Researcher: The target is a host attachment protein, with this sequence: MKNIGIWLDKDKALIFKLTDDMEVFETIISNIENFHIHGGSGTRFKGGPQDVIQDSKYLEREKHQFKAYFKEIALEIENADGILIFGPAEAKDKLKKELEDSYKDINAKVKAVQIADSMTDNQVKAWVRDFFKSN

The starting design is a 64-residue minibinder: SLPPFDKRLYAFYQELDARLEELQAQFAEAEAAGDDEEAERLDAQIRALHEIMRPIVRYLFDNN

Co-folded model of the target and the binder:
């Protein structure tokens, strides 16, 4: 039985992979930029037409960056028999939606999507072990 | 149990994982000290190590 747990946010995916004989852990770092570079508080005056055009460009880049991030994740999890997805914010839900839309064979292996705060690598491992032991 | 080659490769993975943990701790110290040049150097090493480990992890998971 090959099981995978993924904790993710916008910045990184922590992937813990389990077989009967071994456990392996890897990290995928996203390249999703901070959208507020030109509209952030305290650095620039904002609100002009140029700021609107700049924001649209960053939104388009962010969408592309999410697609690239999720494609990397899909490549690493495609051979799992069971998948757990968890995380603190919207990235987990965006990943689930992407799998539903574009990676249907992987999506069929997803057993749960759970909310979870930021945690250490060892806490992620423990969460994943407990999930697949119980399920 | 793992085949002999896979057992050795898994041990190597564990050594790389320990090195990654050390680099991540050094990166956190560089950030806390405001040492941006050192933090960037360490970030590059961490990213390179992730890339080296990825095919190892893939092999071990796919074949076991």
């Amino acid at each position: 039985m090959k099981n995978i747990g993924i904790w993710l946010d916008k910045d990184k995916a922590l992937i813990f992979k389990l077989t009967d004989d071994m456990e392996v852990f890897e990290t995928i770092i996203s390249n999703i930029e901070n959208f507020h570079i030109h509209g952030g508080s305290g650095t620039r005056f904002k609100g002009g037409p140029q700021d609107v055009i700049q924001d649209s460009k960053y939104l388009e880049r962010e969408k592309h960056q999410f697609k690239a991030y999720f494609k990397e994740i899909a490549l690493e999890i495609e051979n799992a028999d069971g998948i757990l997805i968890f995380g603190p914010a919207e990235a987990k839900d965006k990943l689930k939606k992407e799998l539903e839309d574009s990676y249907k064979d992987i999506n069929a292996k997803v057993k749960a999507v759970q909310i979870a705060d930021s945690m250490t690598d060892n806490q992620v491992k423990a969460w994943v072990r407990d999930f697949f032991k119980s399920n | 149990s793992l085949p002999p080659f896979d057992k050795r490769l898994y041990a190597f993975y564990q050594e790389l994982d320990a090195r990654l943990e050390e680099l991540q701790a050094q990166f956190a110290e560089a950030e806390a000290a405001g040492d941006d040049e050192e933090a960037e150097r360490l970030d590059a090493q961490i990213r390179a190590l992730h890339e080296i480990m990825r095919p190892i992890v893939r092999y071990l998971f796919d074949n076991n």

How does it sit on the target?

Modeller: All structures and outcomes here are computed, with nothing measured at the bench. The binder sets two helices against the target strand running from Glu23 to Ile29. From the first helix, Tyr10 and Tyr13 hydrogen-bond to that strand's backbone. From the second, His50 and Val57 rest on the strand, while Arg54 and Arg58 form salt bridges with target Glu26 and Glu76, respectively. Further along, binder Leu60 meets target Met22, and binder Phe61 and Asp62 lie by target Lys2 and Asn79.

Researcher: Is binding to the target diminished in the D62N variant?

Modeller: No, it is predicted to be enhanced, and this becomes the working design. Near the end of the second helix, both aspartate and asparagine make a backbone hydrogen bond with target Lys2 and a hydrogen bond to target Asn79. The replacement removes a negative charge while keeping the shape, but the contacts themselves don't explain the gain.

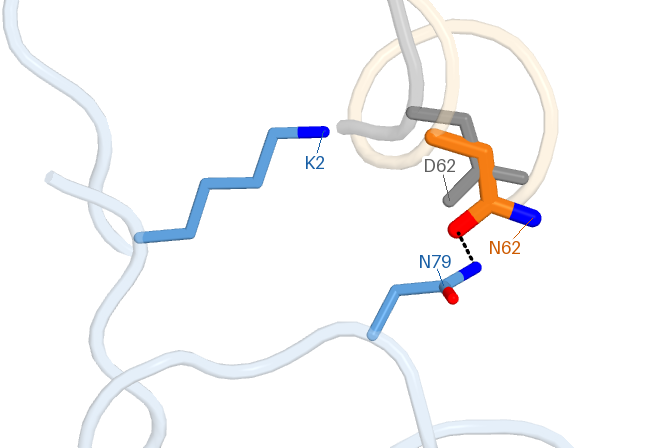
D62N beside target Lys2 and Asn79, with the old side chain gray, the new one orange and target residues blue. These views use one predicted model apiece and draw its polar contacts as dashes; some don't hold up in repeat predictions, and the text doesn't count them.

Researcher: Should F61Y go into the affinity-maturation round?

Modeller: No, it seems to undermine predicted binding severely. Binder Phe61 nestles among target Lys2, Ile4, Lys17, Thr19, Asn79 and Ala80. Tyrosine keeps most of that packing but loses Ala80. The pocket may have little room for an added hydroxyl, which is also costly to bury without a partner.

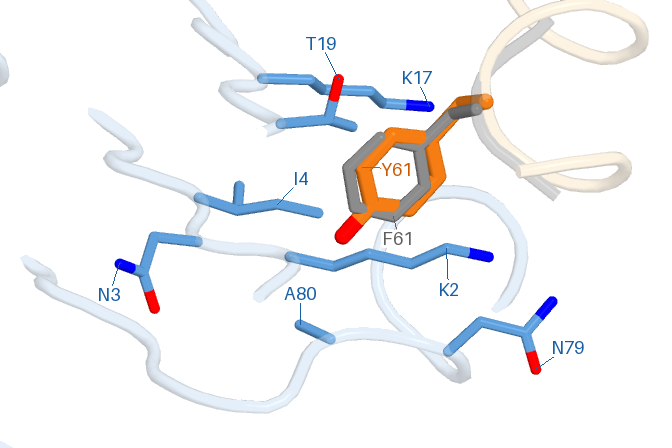
F61Y among target Lys2, Ile4, Lys17, Thr19, Asn79 and Ala80.

Researcher: Do D6S and E15M together leave the binder's affinity intact?

Modeller: Predicted affinity actually increases, so both join D62N in the working design. These first-helix positions make no lasting contact with the target, before or after. Elsewhere, binder Arg54 gains packing against target Ile28, and binder Asn64 leaves target Met22. Those shifts offer no clear explanation, and neither replacement can be credited alone.

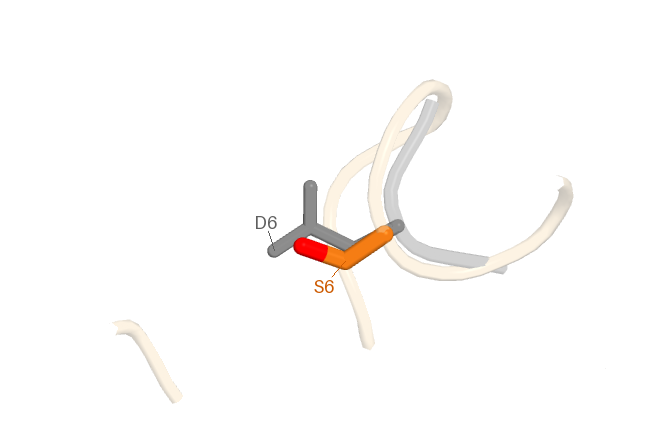
D6S, with no target residue near enough to be drawn.

Researcher: Is binding worse or better with Y10R and N63H?

Modeller: Much worse, in the prediction. Binder Tyr10 lies against target Met22 and Val24 and hydrogen-bonds to the backbone of Glu23; arginine retains only the Met22 contact. At the end of the second helix, Asn63 grazes target Lys2, whereas histidine has no stable contact. Binder Leu2, Arg54 and Phe61 also lose some packing. Losing the tyrosine is the likelier cause, though the two effects aren't separated.

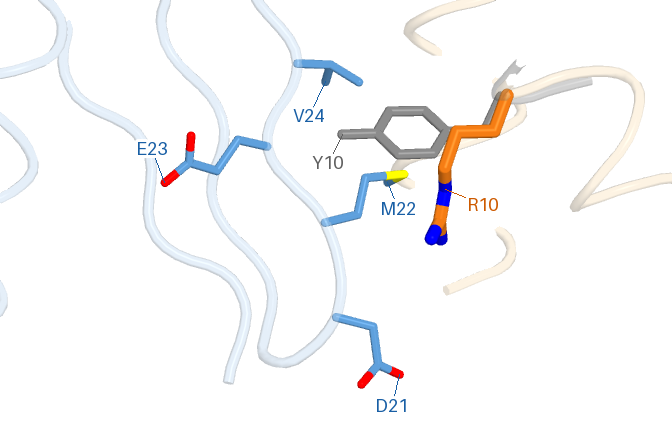
Y10R beside target Asp21, Met22, Glu23 and Val24.

Researcher: Is binding diminished in the variant with F61Y and N62T?

Modeller: Yes, modelled binding is greatly diminished. Binder Tyr61 again misses target Ala80, and Thr62 gives up asparagine's hydrogen bond and packing with target Asn79. A new salt bridge from binder Arg54 to target Glu72 doesn't rescue the variant. Since F61Y is very damaging alone, threonine's share is uncertain.

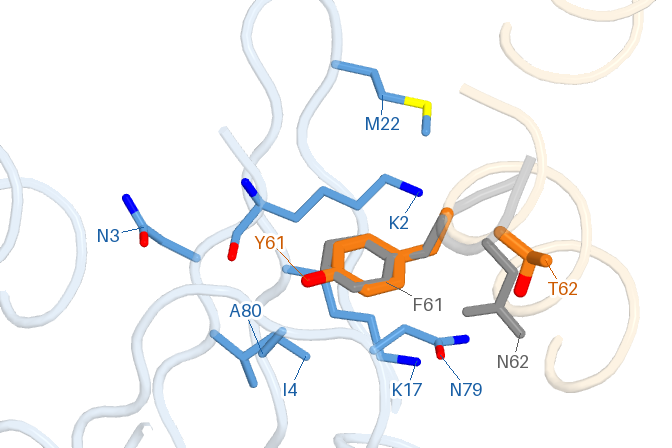
F61Y and N62T with target Lys2, Ile4, Lys17, Met22, Asn79 and Ala80.

Researcher: Should S1G go into affinity maturation?

Modeller: It is optional, as predicted binding seems unaffected. In the working design, the binder's N-terminal serine only brushes target Asp21, and glycine does the same, so the side chain probably contributes little. Ser1 stays.

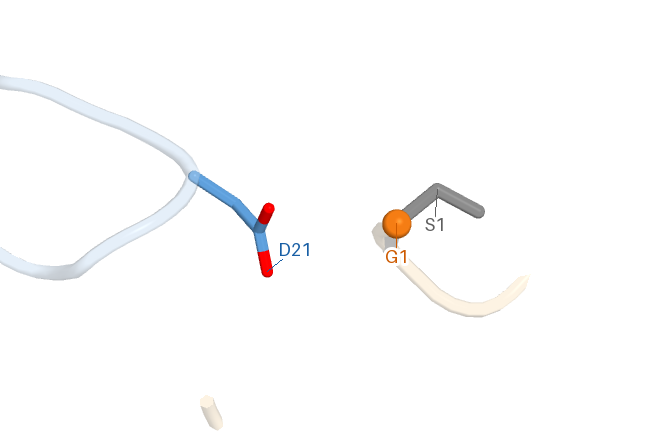
S1G near target Asp21.

Researcher: Does Y13M leave affinity intact?

Modeller: No, computed affinity drops sharply. Tyr13, on the binder's first helix, rests on target Val24 and hydrogen-bonds to the backbone of Phe25. Methionine holds neither contact. It has no hydroxyl, and its flexible chain seems a poor substitute for a rigid ring against this strand.

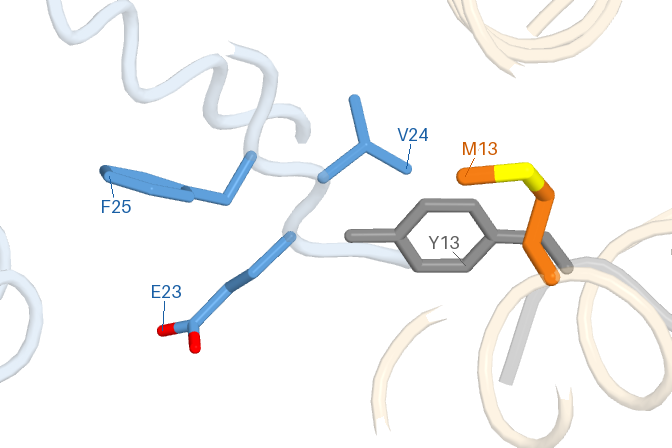
Y13M beside target Glu23, Val24 and Phe25.

Researcher: Is binding worse or better with R54H?

Modeller: It is predicted to be far worse. From the second helix, Arg54 forms a salt bridge with target Glu26, bonds to the Thr27 backbone and leans on Ile28 and Glu76. Histidine still hydrogen-bonds to Glu26 and Thr27, but loses the salt bridge and the reach to Ile28 and Glu76. Binder Glu51 also ends up near the like-charged target Glu72. This acidic patch probably needs a long, positive side chain, and histidine is shorter and mostly neutral.

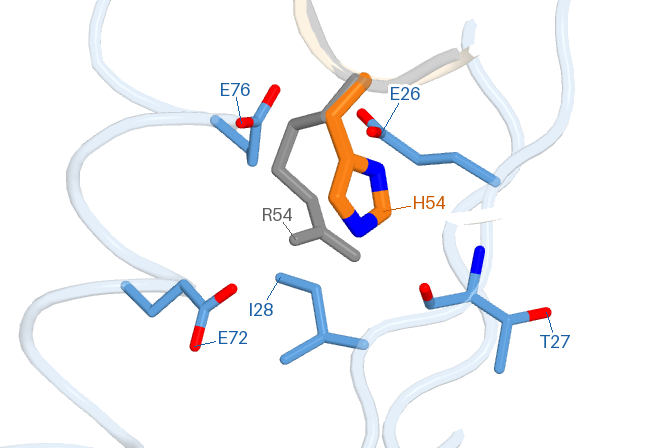
R54H with target Glu26, Thr27, Ile28, Glu72 and Glu76.

Researcher: Is binding diminished in the L60A variant?

Modeller: Yes, it is expected to be heavily diminished. Leu60, late in the second helix, presses against Met22 in a target loop, which alanine hardly reaches. Other contacts rearrange too, with binder Leu2 leaving target Asp21 and binder His50 leaving target Ile29. Leucine's nonpolar bulk may help seat the binder as well as cover the methionine.

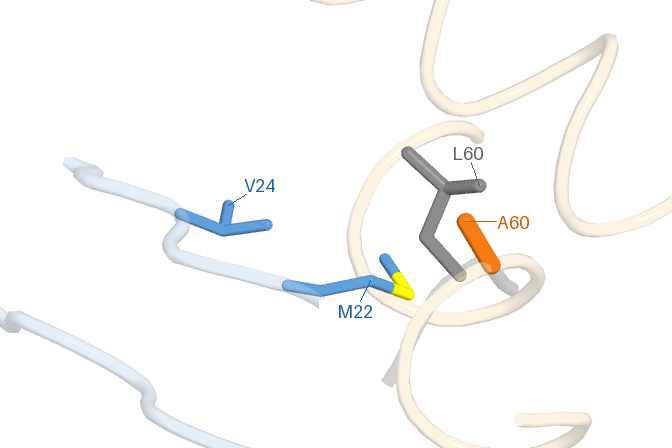
L60A beside target Met22 and Val24.

Researcher: Should Y13L go into the maturation round?

Modeller: No, it appears to weaken modelled binding. Leucine preserves the binder's packing against target Val24 but cannot replace the hydrogen bond to the Phe25 backbone. That retained packing may be why it costs less than methionine does here.

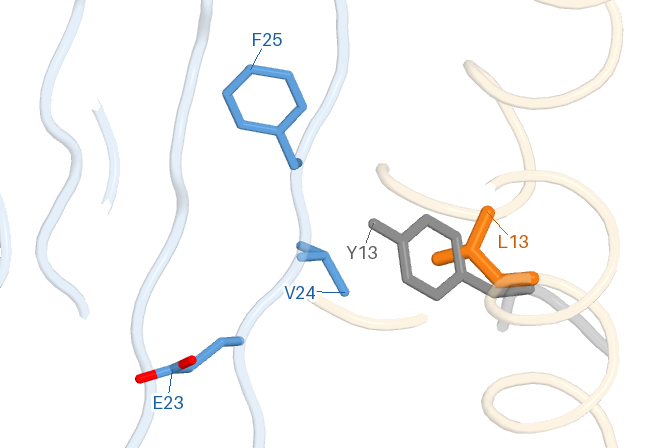
Y13L beside target Glu23, Val24 and Phe25.

Researcher: Do L2M and F61I leave affinity intact?

Modeller: No, predicted affinity falls steeply. In the binder's N-terminal loop, Met2 keeps leucine's contact with target Asp21 and adds target Met22. Binder Ile61 picks up target Val24 but loses Ile4, Thr19, Asn79 and Ala80, and binder Asn62 loses its backbone hydrogen bond with target Lys2. An underfilled pocket is a plausible cause, though this pair alone can't apportion the loss.

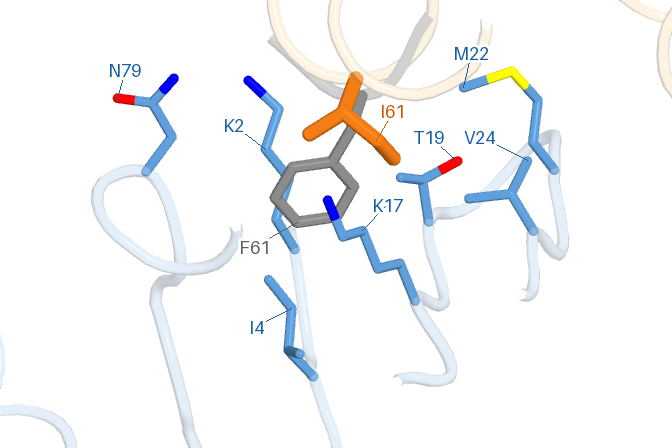
F61I among target Lys2, Ile4, Lys17, Thr19, Met22, Val24 and Asn79.

Researcher: Is binding worse or better with Y13F?

Modeller: Worse, as computed. The binder keeps an aromatic ring on target Val24, but without the hydroxyl its bond to the Phe25 backbone disappears. Binder Arg54 also slips off target Ile28. Taken with leucine and methionine, this suggests that position 13 needs both packing and the hydrogen bond.

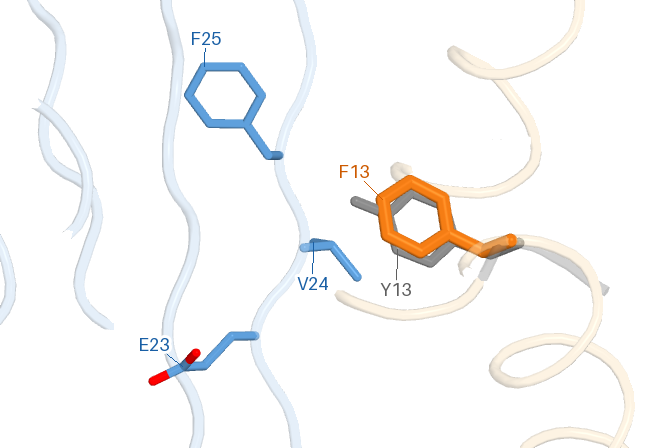
Y13F beside target Glu23, Val24 and Phe25.

Researcher: Is binding diminished with F61I on its own?

Modeller: Yes, predicted binding is diminished. Isoleucine again trades target Ile4, Thr19, Asn79 and Ala80 for Val24, and binder Asn62 again loses its bond to target Lys2. A short, branched side chain apparently can't fill the ring's space. The loss is smaller than with L2M included, suggesting that L2M adds a cost in that pairing.

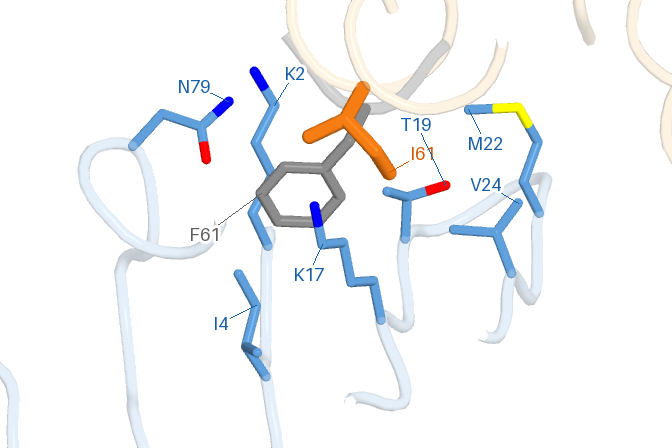
F61I with target Lys2, Ile4, Lys17, Thr19, Met22, Val24 and Asn79.

Researcher: Should N62Q go into affinity maturation?

Modeller: No, it seems to undermine computed binding badly. Glutamine keeps the binder's backbone hydrogen bond with target Lys2 but loses both the hydrogen bond and the packing with target Asn79. It carries the same amide as asparagine, so the extra methylene probably puts that group out of position.

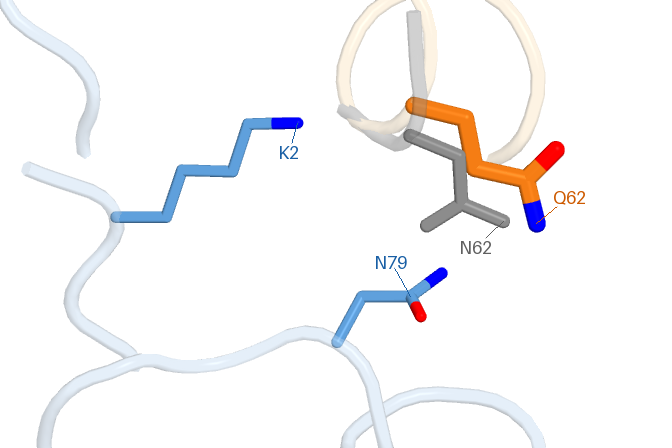
N62Q beside target Lys2 and Asn79.

Researcher: Do L60I and F61Y leave affinity intact?

Modeller: No, modelled affinity drops a long way. Binder Ile60 still meets target Met22, as leucine does, but Tyr61 lacks phenylalanine's packing with target Asn79 and Ala80. Binder Asn62 also stops packing against Asn79. Every variant containing F61Y fares very poorly, so this says little about L60I itself.

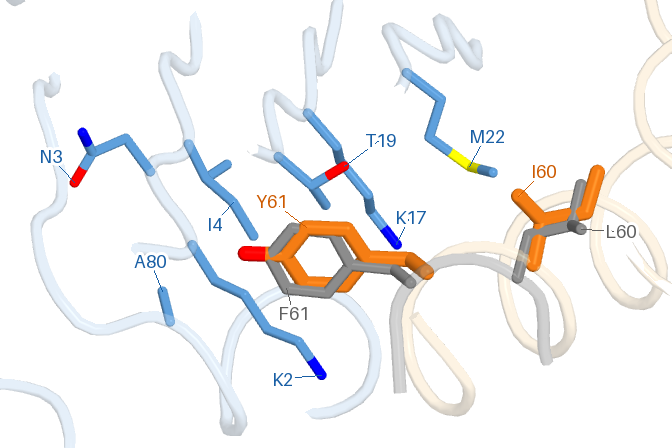
L60I and F61Y with target Lys2, Ile4, Lys17, Thr19, Met22 and Ala80.

Researcher: Is binding worse or better with H50F?

Modeller: Better, by prediction, and it enters the working design. At this second-helix position, both rings lie against target Thr27 and Ile29. With the partners unchanged, a reasonable inference is that the more hydrophobic phenylalanine better suits the isoleucine and the threonine's methyl group.

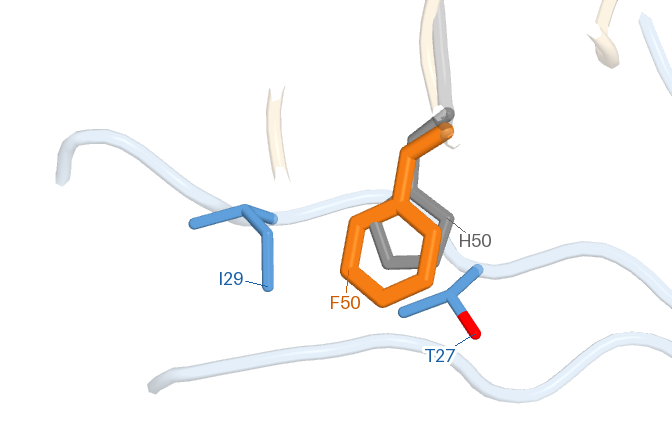
H50F beside target Thr27 and Ile29.

Researcher: Which design is best overall?

Modeller: The one carrying D6S, E15M, H50F and D62N. Its predicted binding is far better than the starting design's, and its interface is modelled with confidence.

Its sequence is: SLPPFSKRLYAFYQMLDARLEELQAQFAEAEAAGDDEEAERLDAQIRALFEIMRPIVRYLFNNN

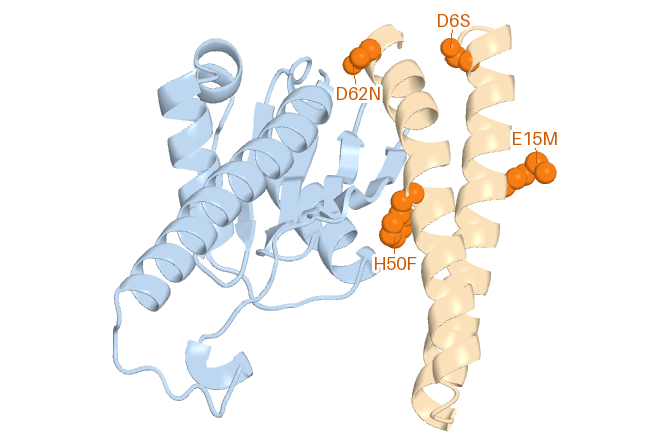
The whole final complex, with the target pale blue, the binder pale orange and side chains that differ from the start as orange spheres.

Researcher: What does this target want from a binder?

Modeller: The predictions favor a binder that covers the target strand while hydrogen-bonding to its backbone. Tyrosines at binder positions 10 and 13 do both, with the clearer evidence at 13. On the second helix, they favor a nonpolar ring at 50 over target Thr27 and Ile29, arginine at 54 for target Glu26, and leucine's bulk at 60 against target Met22. Binder Val57 adds packing and Arg58 pairs with target Glu76, though no variant tests either. Binder Ser6 and Met15 are favored as a pair, for reasons the contacts leave open.

The fit looks especially exacting at the end of that helix, where the predictions prefer phenylalanine at 61 for the pocket by target Ile4 and Ala80, and a short, neutral amide at 62 for target Asn79. They argue against dropping the hydroxyl at 13, giving up length and charge at 54, shrinking 60 to alanine, using tyrosine or isoleucine at 61, or lengthening the amide at 62.